The target is the protein component of ribonuclease P from an unclassified Leptospira, part of the enzyme that trims precursor tRNA.

Target sequence: MALKNPSTLRNKERIRGLFSGSNKISKYPITLLFRANGGLDTEILYCSDKTSQNAVQRNRTKRILRALVRENKDKIPDQMDIAIISKREIEDLDFTQRVELLASLLSKISQ

The starting design is a 74-residue minibinder: EYKYSFKEAKEEVLRLLRERLSEEDFNELVKVFPKELDVEKQYKGVGLPNFEEIEELVSELIQAYEEYKAKKAQ

A model of the two together, with the target as the first chain:
């Protein structure tokens, strides 16, 4: 069965819960927040930090992160709410480095 | 799903901006945000955009413009 891209996490209560009381792991420039969501499909929130100057620049970071999730679909845990937060410096890595970075972080969620 | 070339995507972004903004706002946005309108730059290392991603970029450009106007009005 082909893996689907996770949907974007949009529910405000689940987002609030994720930021108020979740697990956190980091490997510069990415931070993951995550917690089990009670049996729902995994959904992912994409976040930039405040180093970006405008909405377009903030969302370029988010577009990069979405592309990295697509490349790592087989490593996305089930039944999880996840926030992927990145500094603008993700742009300084090449594509292979970015993919491996996210894969490394995702493997730690499964442990 | 259909993927736009960068040229097609830029044309679509401009079309949607013209549709959603007054002529004055459109002209000002294009003048102040040339780098942000560079669709190839925005999607380098990401992949060619589909329509949903074009809509997102349009929304981001309008938001960036509203932020700019708010600062200028101070």
């Amino acid at each position: 069965m082909a893996l689907k891209n996770p949907s974007t996490l949009r529910n405000k209560e689940r987002i609030r819960g994720l930021f108020s009381g979740s697990n956190k792991i980091s490997k510069y420039p990415i931070t993951l927040l995550f917690r089990a969501n009670g049996g729902l499909d995994t959904e992912i929130l994409y976040c930039s930090d405040k180093t970006s100057q405008n909405a377009v620049q903030r969302n370029r970071t988010k577009r990069i992160l979405r592309a990295l999730v697509r490349e790592n679909k087989d490593k996305i845990p089930d039944q999880m709410d996840i926030a992927i937060i990145s500094k603008r410096e993700i742009e300084d890595l090449d594509f292979t480095q970015r993919v491996e970075l996210l894969a490394s972080l995702l493997s730690k969620i499964s442990q | 799903e259909y993927k736009y070339s960068f040229k097609e995507a830029k044309e679509e972004v401009l079309r949607l901006l013209r549709e959603r903004l007054s002529e004055e706002d459109f002209n000002e946005l294009v003048k102040v945000f040339p780098k942000e309108l560079d669709v190839e730059k925005q999607y380098k290392g990401v992949g060619l955009p589909n329509f949903e991603e074009i809509e997102e970029l349009v929304s981001e450009l309008i938001q960036a413009y509203e932020e700019y106007k708010a600062k200028k009005a101070q």

The site centres on an arginine-rich target helix, from A55 to R70, and the preceding loop residues Q53 and N54. Target R88, F95 and R98 also border it. All structures and binding outcomes here are computed predictions, with no measurements behind them. Each trial makes replacements in the working design, the best one so far.

## Trial 1

The binder takes E to V at position 36, E to A at position 56 and E to K at position 60. E36 touches target N54 and V56, E56 has no steady contact, and E60 forms a salt bridge with target R63. This variant is predicted to stick far worse than the working design. No reliable pose emerges, possibly because lysine puts a positive charge beside target R63.

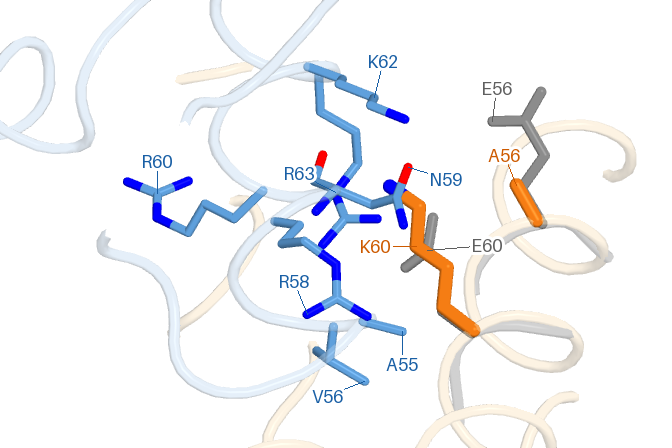
E to K at position 60 and E to A at position 56, overlaid on the earlier pose near target V56, N59 and R63, with old side chains gray, new ones orange and target residues blue. Dashes in these pictures mark polar contacts in a single prediction; the text counts only contacts that most of the models share.

## Trial 2

The replacements are E to Y at position 36, A to G at position 64 and E to Y at position 67. Binder E36 and A64 touch target N54, while E67 pairs with target R58. With these changes, predicted binding weakens sharply. The binder's placement is uncertain; losing two carboxylates may cost attraction, and glycine may loosen helix 4.

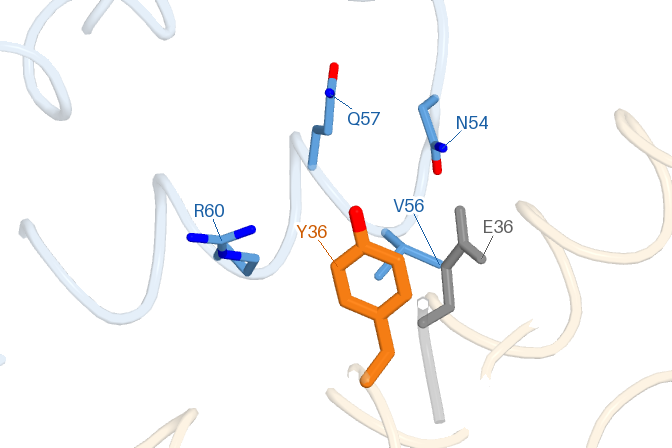
E to Y at position 36, with target N54, V56, Q57 and R60.

## Trial 3

This trial combines E to V at position 36, L to I at position 61 and E to W at position 67. Binder E36 and L61 rest against target V56, and E67 bridges to target R58. Relative to the working design, the variant is expected to bind far worse. It finds no clear pose. Neither valine nor tryptophan can reproduce glutamate's charged interactions, a plausible cause.

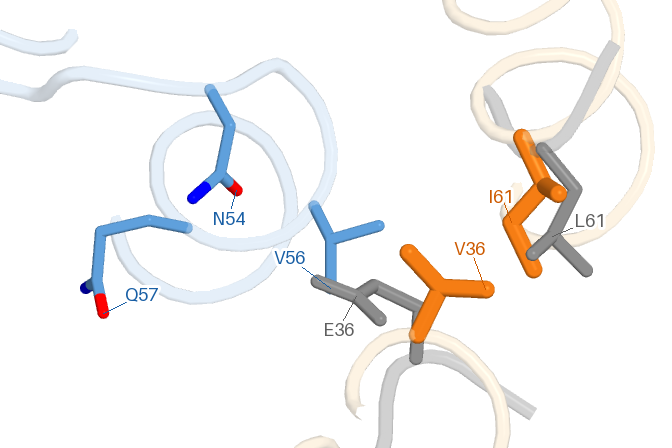
E to V at position 36 and L to I at position 61, with target N54, V56 and Q57.

## Trial 4

The binder receives K to R at position 41, Q to F at position 42 and Y to K at position 68. In helix 3, K41 grazes target R60 and Q42 lies against target V56; Y68 has no steady partner. The variant is modelled to stick far worse. Its pose is unresolved, so crowding by the larger phenylalanine is only a guess.

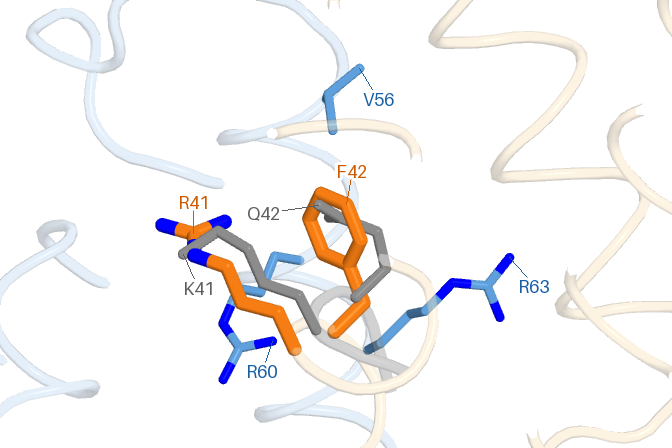
Q to F at position 42 and K to R at position 41, with target V56, R60 and R63.

## Trial 5

Here F to E at position 33 accompanies E to K at position 60. Binder F33 brushes target N54, while E60 lies against target A55, V56 and N59 and pairs with R63. With both replacements, computed binding falls steeply. No dependable pose results. Repulsion between lysine and target R63 is again plausible, though losing the loop's phenylalanine could also disturb the fold.

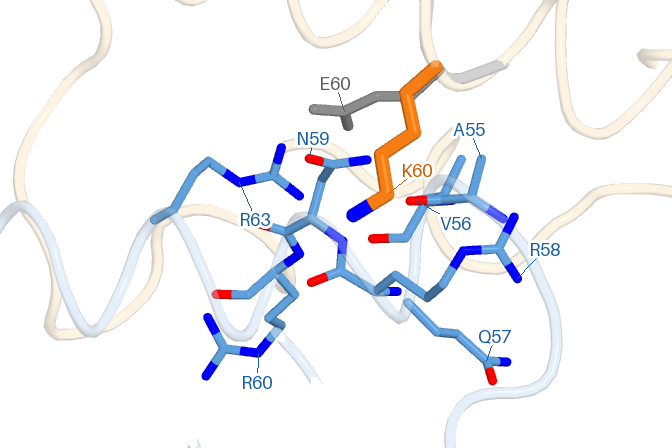
E to K at position 60, overlaid on the earlier pose near target A55, V56, N59 and R63.

## Trial 6

The replacements are K to W at position 44 and L to F at position 61. Binder K44, in a loop, has no steady contact, and L61 in helix 4 touches target V56. Relative to the working design, this variant is predicted to bind better, and both replacements carry forward.

F61 still meets target V56, W44 grazes target R60 and R98, and binder K41 gains a backbone hydrogen bond to target R60. The ring at position 61 may cover the valine more fully, and removing lysine may ease repulsion from the arginines. Neither effect is isolated.

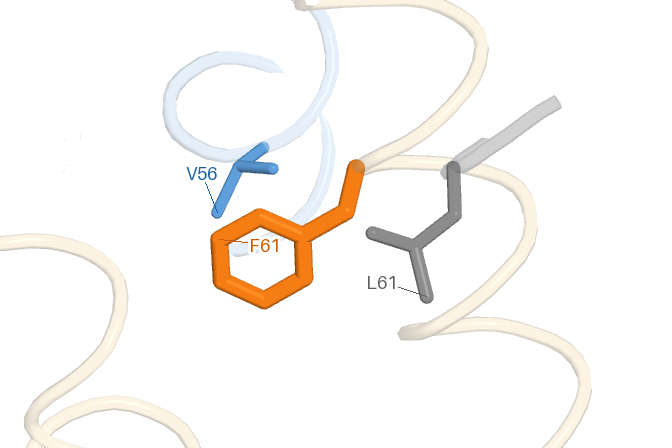
L to F at position 61, with target V56.

## Trial 7

The binder takes K to I at position 41, F to A at position 61 and E to A at position 67. K41 bonds to target R60, F61 covers target V56, and E67 engages target R58 and the A55 backbone. This binder is predicted to stick far worse. It has no settled pose, perhaps because the alanines give up both hydrophobic packing and a salt bridge.

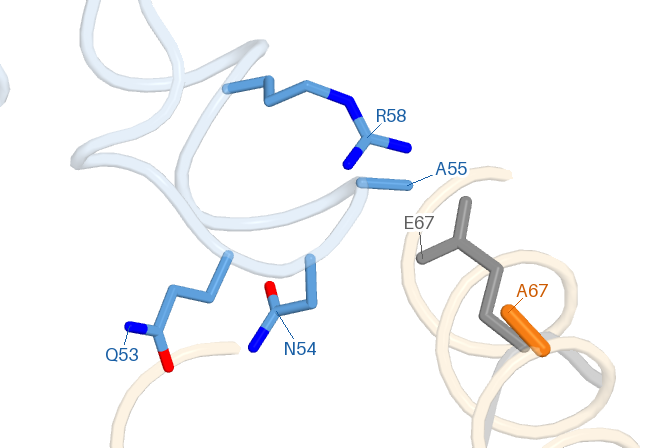
E to A at position 67, overlaid on the earlier pose near target N54, A55 and R58.

## Trial 8

This trial makes E to R at position 36, L to V at position 57 and A to G at position 64. Binder E36 hydrogen-bonds to target N54 and Q57, L57 skims target V56 and R63, and A64 meets target N54. With these replacements, modelled binding weakens greatly. The pose is uncertain. Arginine probably suits this basic surface poorly, and valine and glycine may destabilize helix 4.

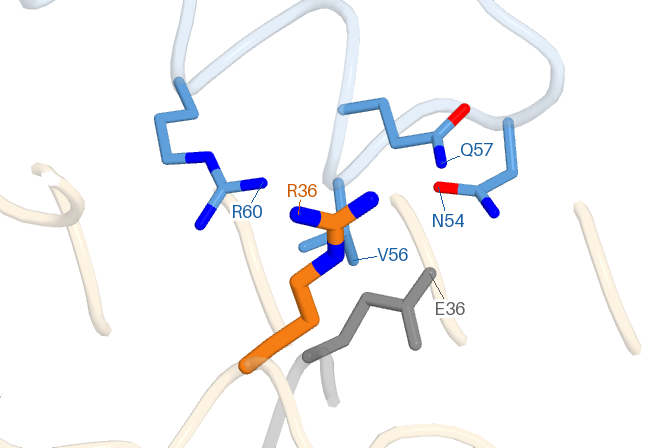
E to R at position 36, with target N54, V56, Q57 and R60.

## Trial 9

Binder helix 4 receives L to M at position 57, E to Y at position 60 and E to Q at position 67. L57 lightly touches target V56 and R63, while E60 and E67 pair with target R63 and R58, respectively. Relative to the working design, far worse binding is expected. No clear pose forms, plausibly because neutral side chains sustain neither salt bridge.

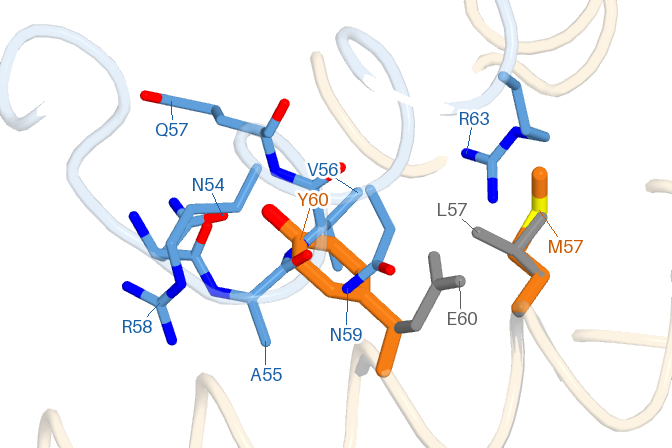
E to Y at position 60 and L to M at position 57, overlaid on the earlier pose near target V56, N59 and R63.

## Trial 10

The replacements are Y to R at position 43, E to D at position 60 and E to A at position 67. Binder Y43 grazes target R60 and R63, and the glutamates bridge to target R63 and R58. The variant is computed to stick far worse. It cannot be placed reliably. Aspartate keeps the charge, but its shorter reach, the added arginine or the lost bridge to target R58 could each hurt.

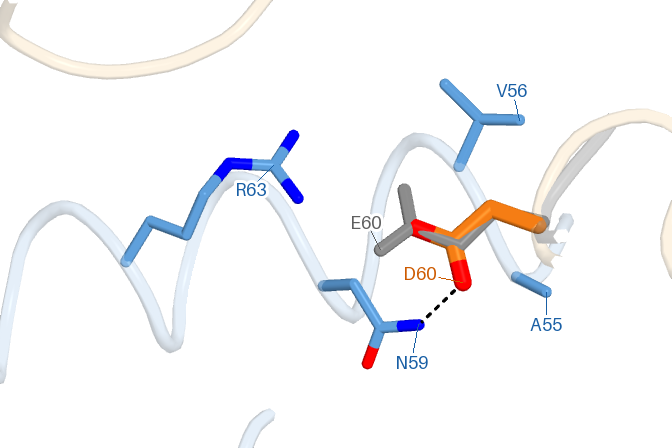
E to D at position 60, with target A55, V56, N59 and R63.

## Trial 11

The binder takes E to D at position 36, Q to E at position 42 and E to S at position 60. E36 hydrogen-bonds to target N54 and Q57, Q42 now bonds to target R60 and R63, and E60 pairs with target R63. With these changes, predicted binding weakens.

D36 still touches target V56 but loses its hydrogen bonds, probably for lack of reach. S60 keeps the packing without the salt bridge, and E42 has no steady contact. Binder V46 also lets go of target R63 and R70. Packing alone seems unable to make up for the polar links.

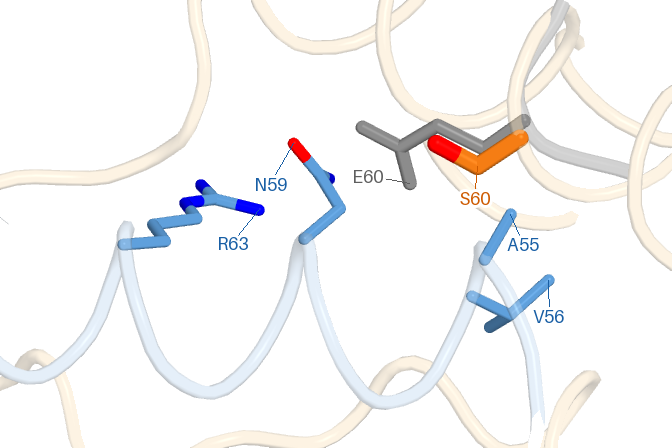
E to S at position 60, with target A55, V56, N59 and R63.

## Trial 12

This trial combines E to L at position 36, G to R at position 45 and Q to N at position 63. Binder E36 bonds to target N54 and Q57, G45 skims target A67 and F95, and Q63 rests on target A55. Relative to the working design, the variant is predicted to bind far worse. Its pose is unresolved. Leucine's side chain cannot hydrogen-bond, and arginine may not fit where glycine sits.

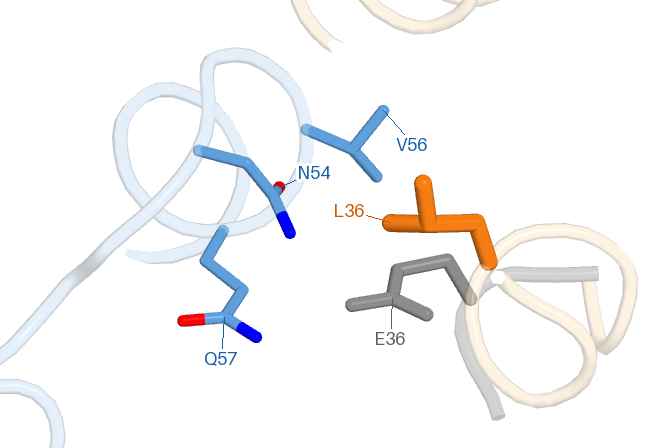
E to L at position 36, overlaid on the earlier pose near target N54, V56 and Q57.

## Trial 13

The replacements are K to E at position 7, Y to F at position 43 and W to E at position 44. Binder K7 has no steady contact, Y43 brushes target R60 and R63, and W44 brushes target R60 and R98. This binder is predicted to stick better and becomes the working design.

F43 settles against target R63, and E44 forms a salt bridge with target R60. Binder Q42 gains a backbone hydrogen bond to target R63, while V46 loses contact with target I64. E7 finds no partner. Better charge matching and packing along the arginine are likely contributors, though their shares are unknown.

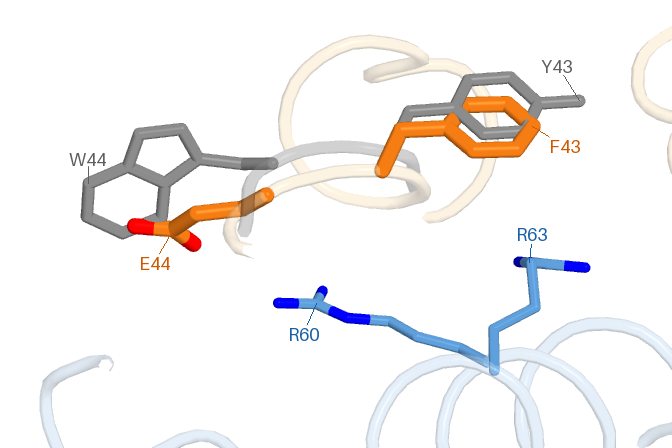
W to E at position 44 and Y to F at position 43, with target R60 and R63.

## Trial 14

The binder receives F to Y at position 6, K to E at position 35 and Q to E at position 63. Only Q63 has a steady partner, target A55. With these replacements, computed binding improves, and all three carry forward.

E63 still rests on target A55, E35 just reaches target R88, and Y6 makes no steady contact. These contacts hardly explain the gain; greater negative charge may attract the basic target from a distance.

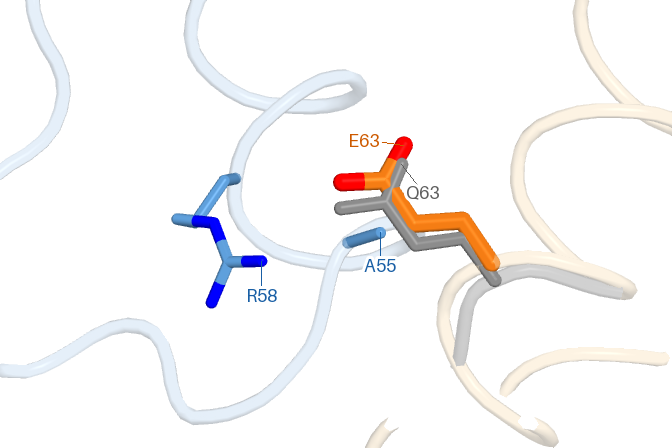
Q to E at position 63, with target A55 and R58.

## Trial 15

The binder's loops take F to D at position 33, E to K at position 36 and E to Q at position 44. F33 grazes target N54, E36 bonds to target N54 and Q57, and E44 now only brushes target R60 and R98. Relative to the working design, far worse binding is predicted.

D33 has no steady contact, K36 merely skims target N54, and Q44 skims target R60. The lost hydrogen bonds and reversed charge at position 36 are plausible causes.

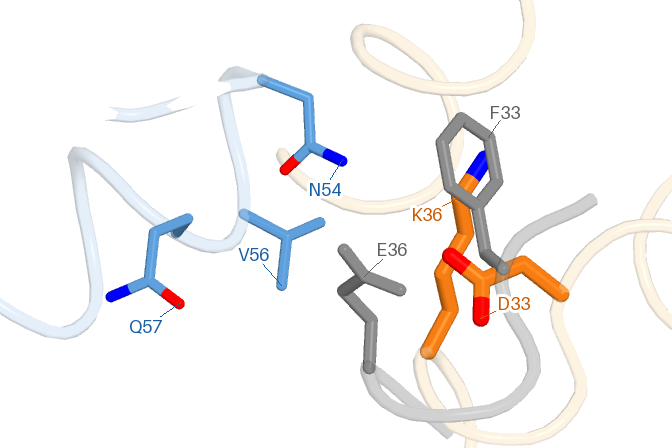
E to K at position 36 and F to D at position 33, with target N54, V56 and Q57.

## Trial 16

The replacements are K to Y at position 41, E to D at position 44 and E to F at position 67. Binder K41 and E44 touch target R60, while E67 holds target A55 and R58. The variant is modelled to stick far worse.

It adopts a different pose: Y41 meets target R66, D44 makes a backbone hydrogen bond to target N59, and F67 lies against target E71, F95, T96 and V99. Losing the link to target R58 may let the binder shift, and the new contacts apparently do not compensate.

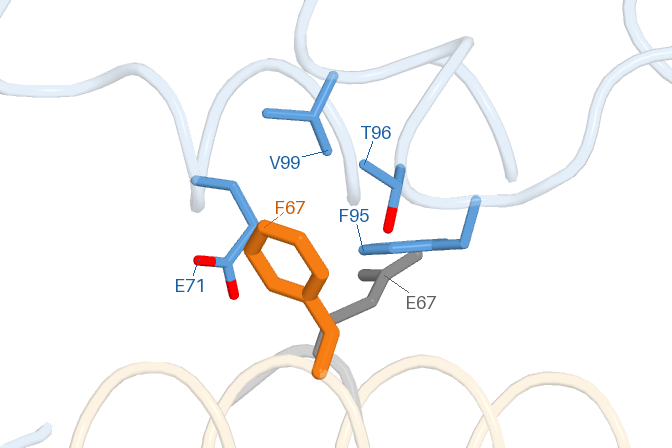
E to F at position 67, with the earlier binder overlaid on the variant's pose near target E71, F95, T96 and V99.

## Trial 17

This trial makes Q to V at position 42, L to Y at position 57 and A to Y at position 64. Binder Q42 hydrogen-bonds to target R63, L57 grazes target V56 and R63, and A64 sits against target N54. With these changes, predicted binding drops sharply. No reliable pose appears. Valine lacks glutamine's amide, and the tyrosines may crowd the face of helix 4.

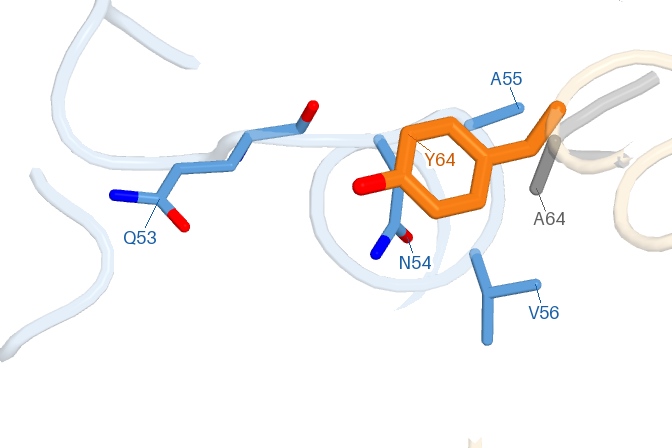
A to Y at position 64, overlaid on the earlier pose near target Q53, N54, A55 and V56.

## Trial 18

The binder takes Q to E at position 42, E to V at position 60 and E to Y at position 67. Q42 and E60 both engage target R63, and E67 pairs with target R58. Relative to the working design, this variant is expected to bind far worse. Its placement is uncertain. A new carboxylate at position 42 apparently cannot replace the salt bridges from helix 4.

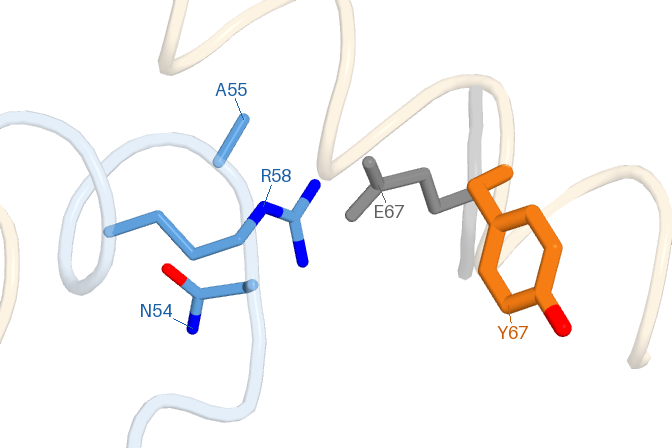
E to Y at position 67, overlaid on the earlier pose near target N54, A55 and R58.

## Trial 19

The replacements are Q to A at position 42, E to Q at position 44 and E to A at position 67. Binder Q42 bonds to target R63, E44 brushes target R60 and R98, and E67 bridges to target R58. This binder is predicted to stick far worse. It lacks a clear pose, probably because several target arginines lose polar or charged partners together.

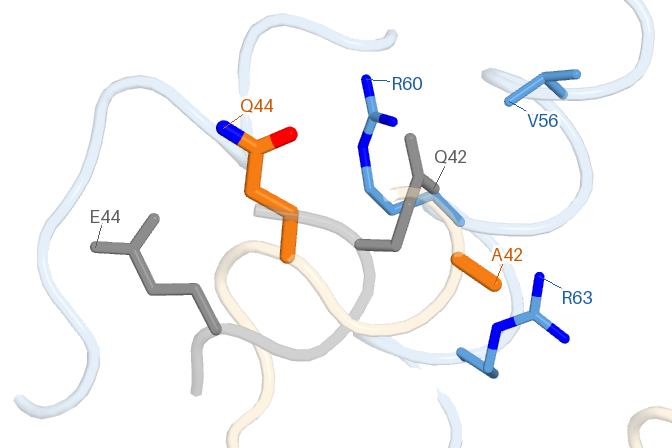
Q to A at position 42 and E to Q at position 44, with target V56, R60 and R63.

## The final design

The best design comes from trial 14 and is predicted to bind far better than the start. Its new residues are Y6, E7, E35, F43, E44, F61 and E63.

Final sequence: EYKYSYEEAKEEVLRLLRERLSEEDFNELVKVFPEELDVEKQFEGVGLPNFEEIEELVSEFIEAYEEYKAKKAQ

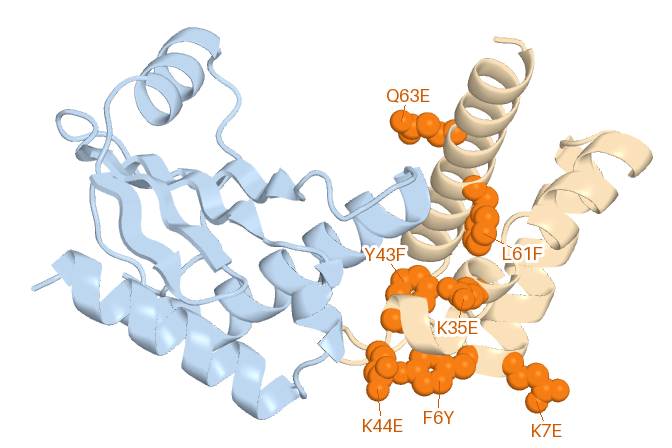
The whole final complex, with the target pale blue, the binder pale orange and side chains that differ from the start as orange spheres.

## What this target wants

The predictions favor an acidic binder with glutamate at position 36 for target N54 and Q57, at position 60 for target R63, and at position 67 for target R58 and the A55 backbone. Further glutamates at binder positions 7, 35, 44 and 63 accompany predicted gains.

For packing, they favor binder phenylalanines at position 61, against target V56, and at position 43, against target R63, with a small alanine at position 64 beside target N54. Binder Q42 offers a neutral amide to target R63, while K41 and V46 make backbone hydrogen bonds to target R60 and R70, respectively.

The predictions argue against positive charge at binder positions 36 and 60, shortening those glutamates, neutralizing positions 36, 60 or 67, and placing glycine or a bulky ring at position 64. Every trial changes several residues, so each single-position preference remains an inference.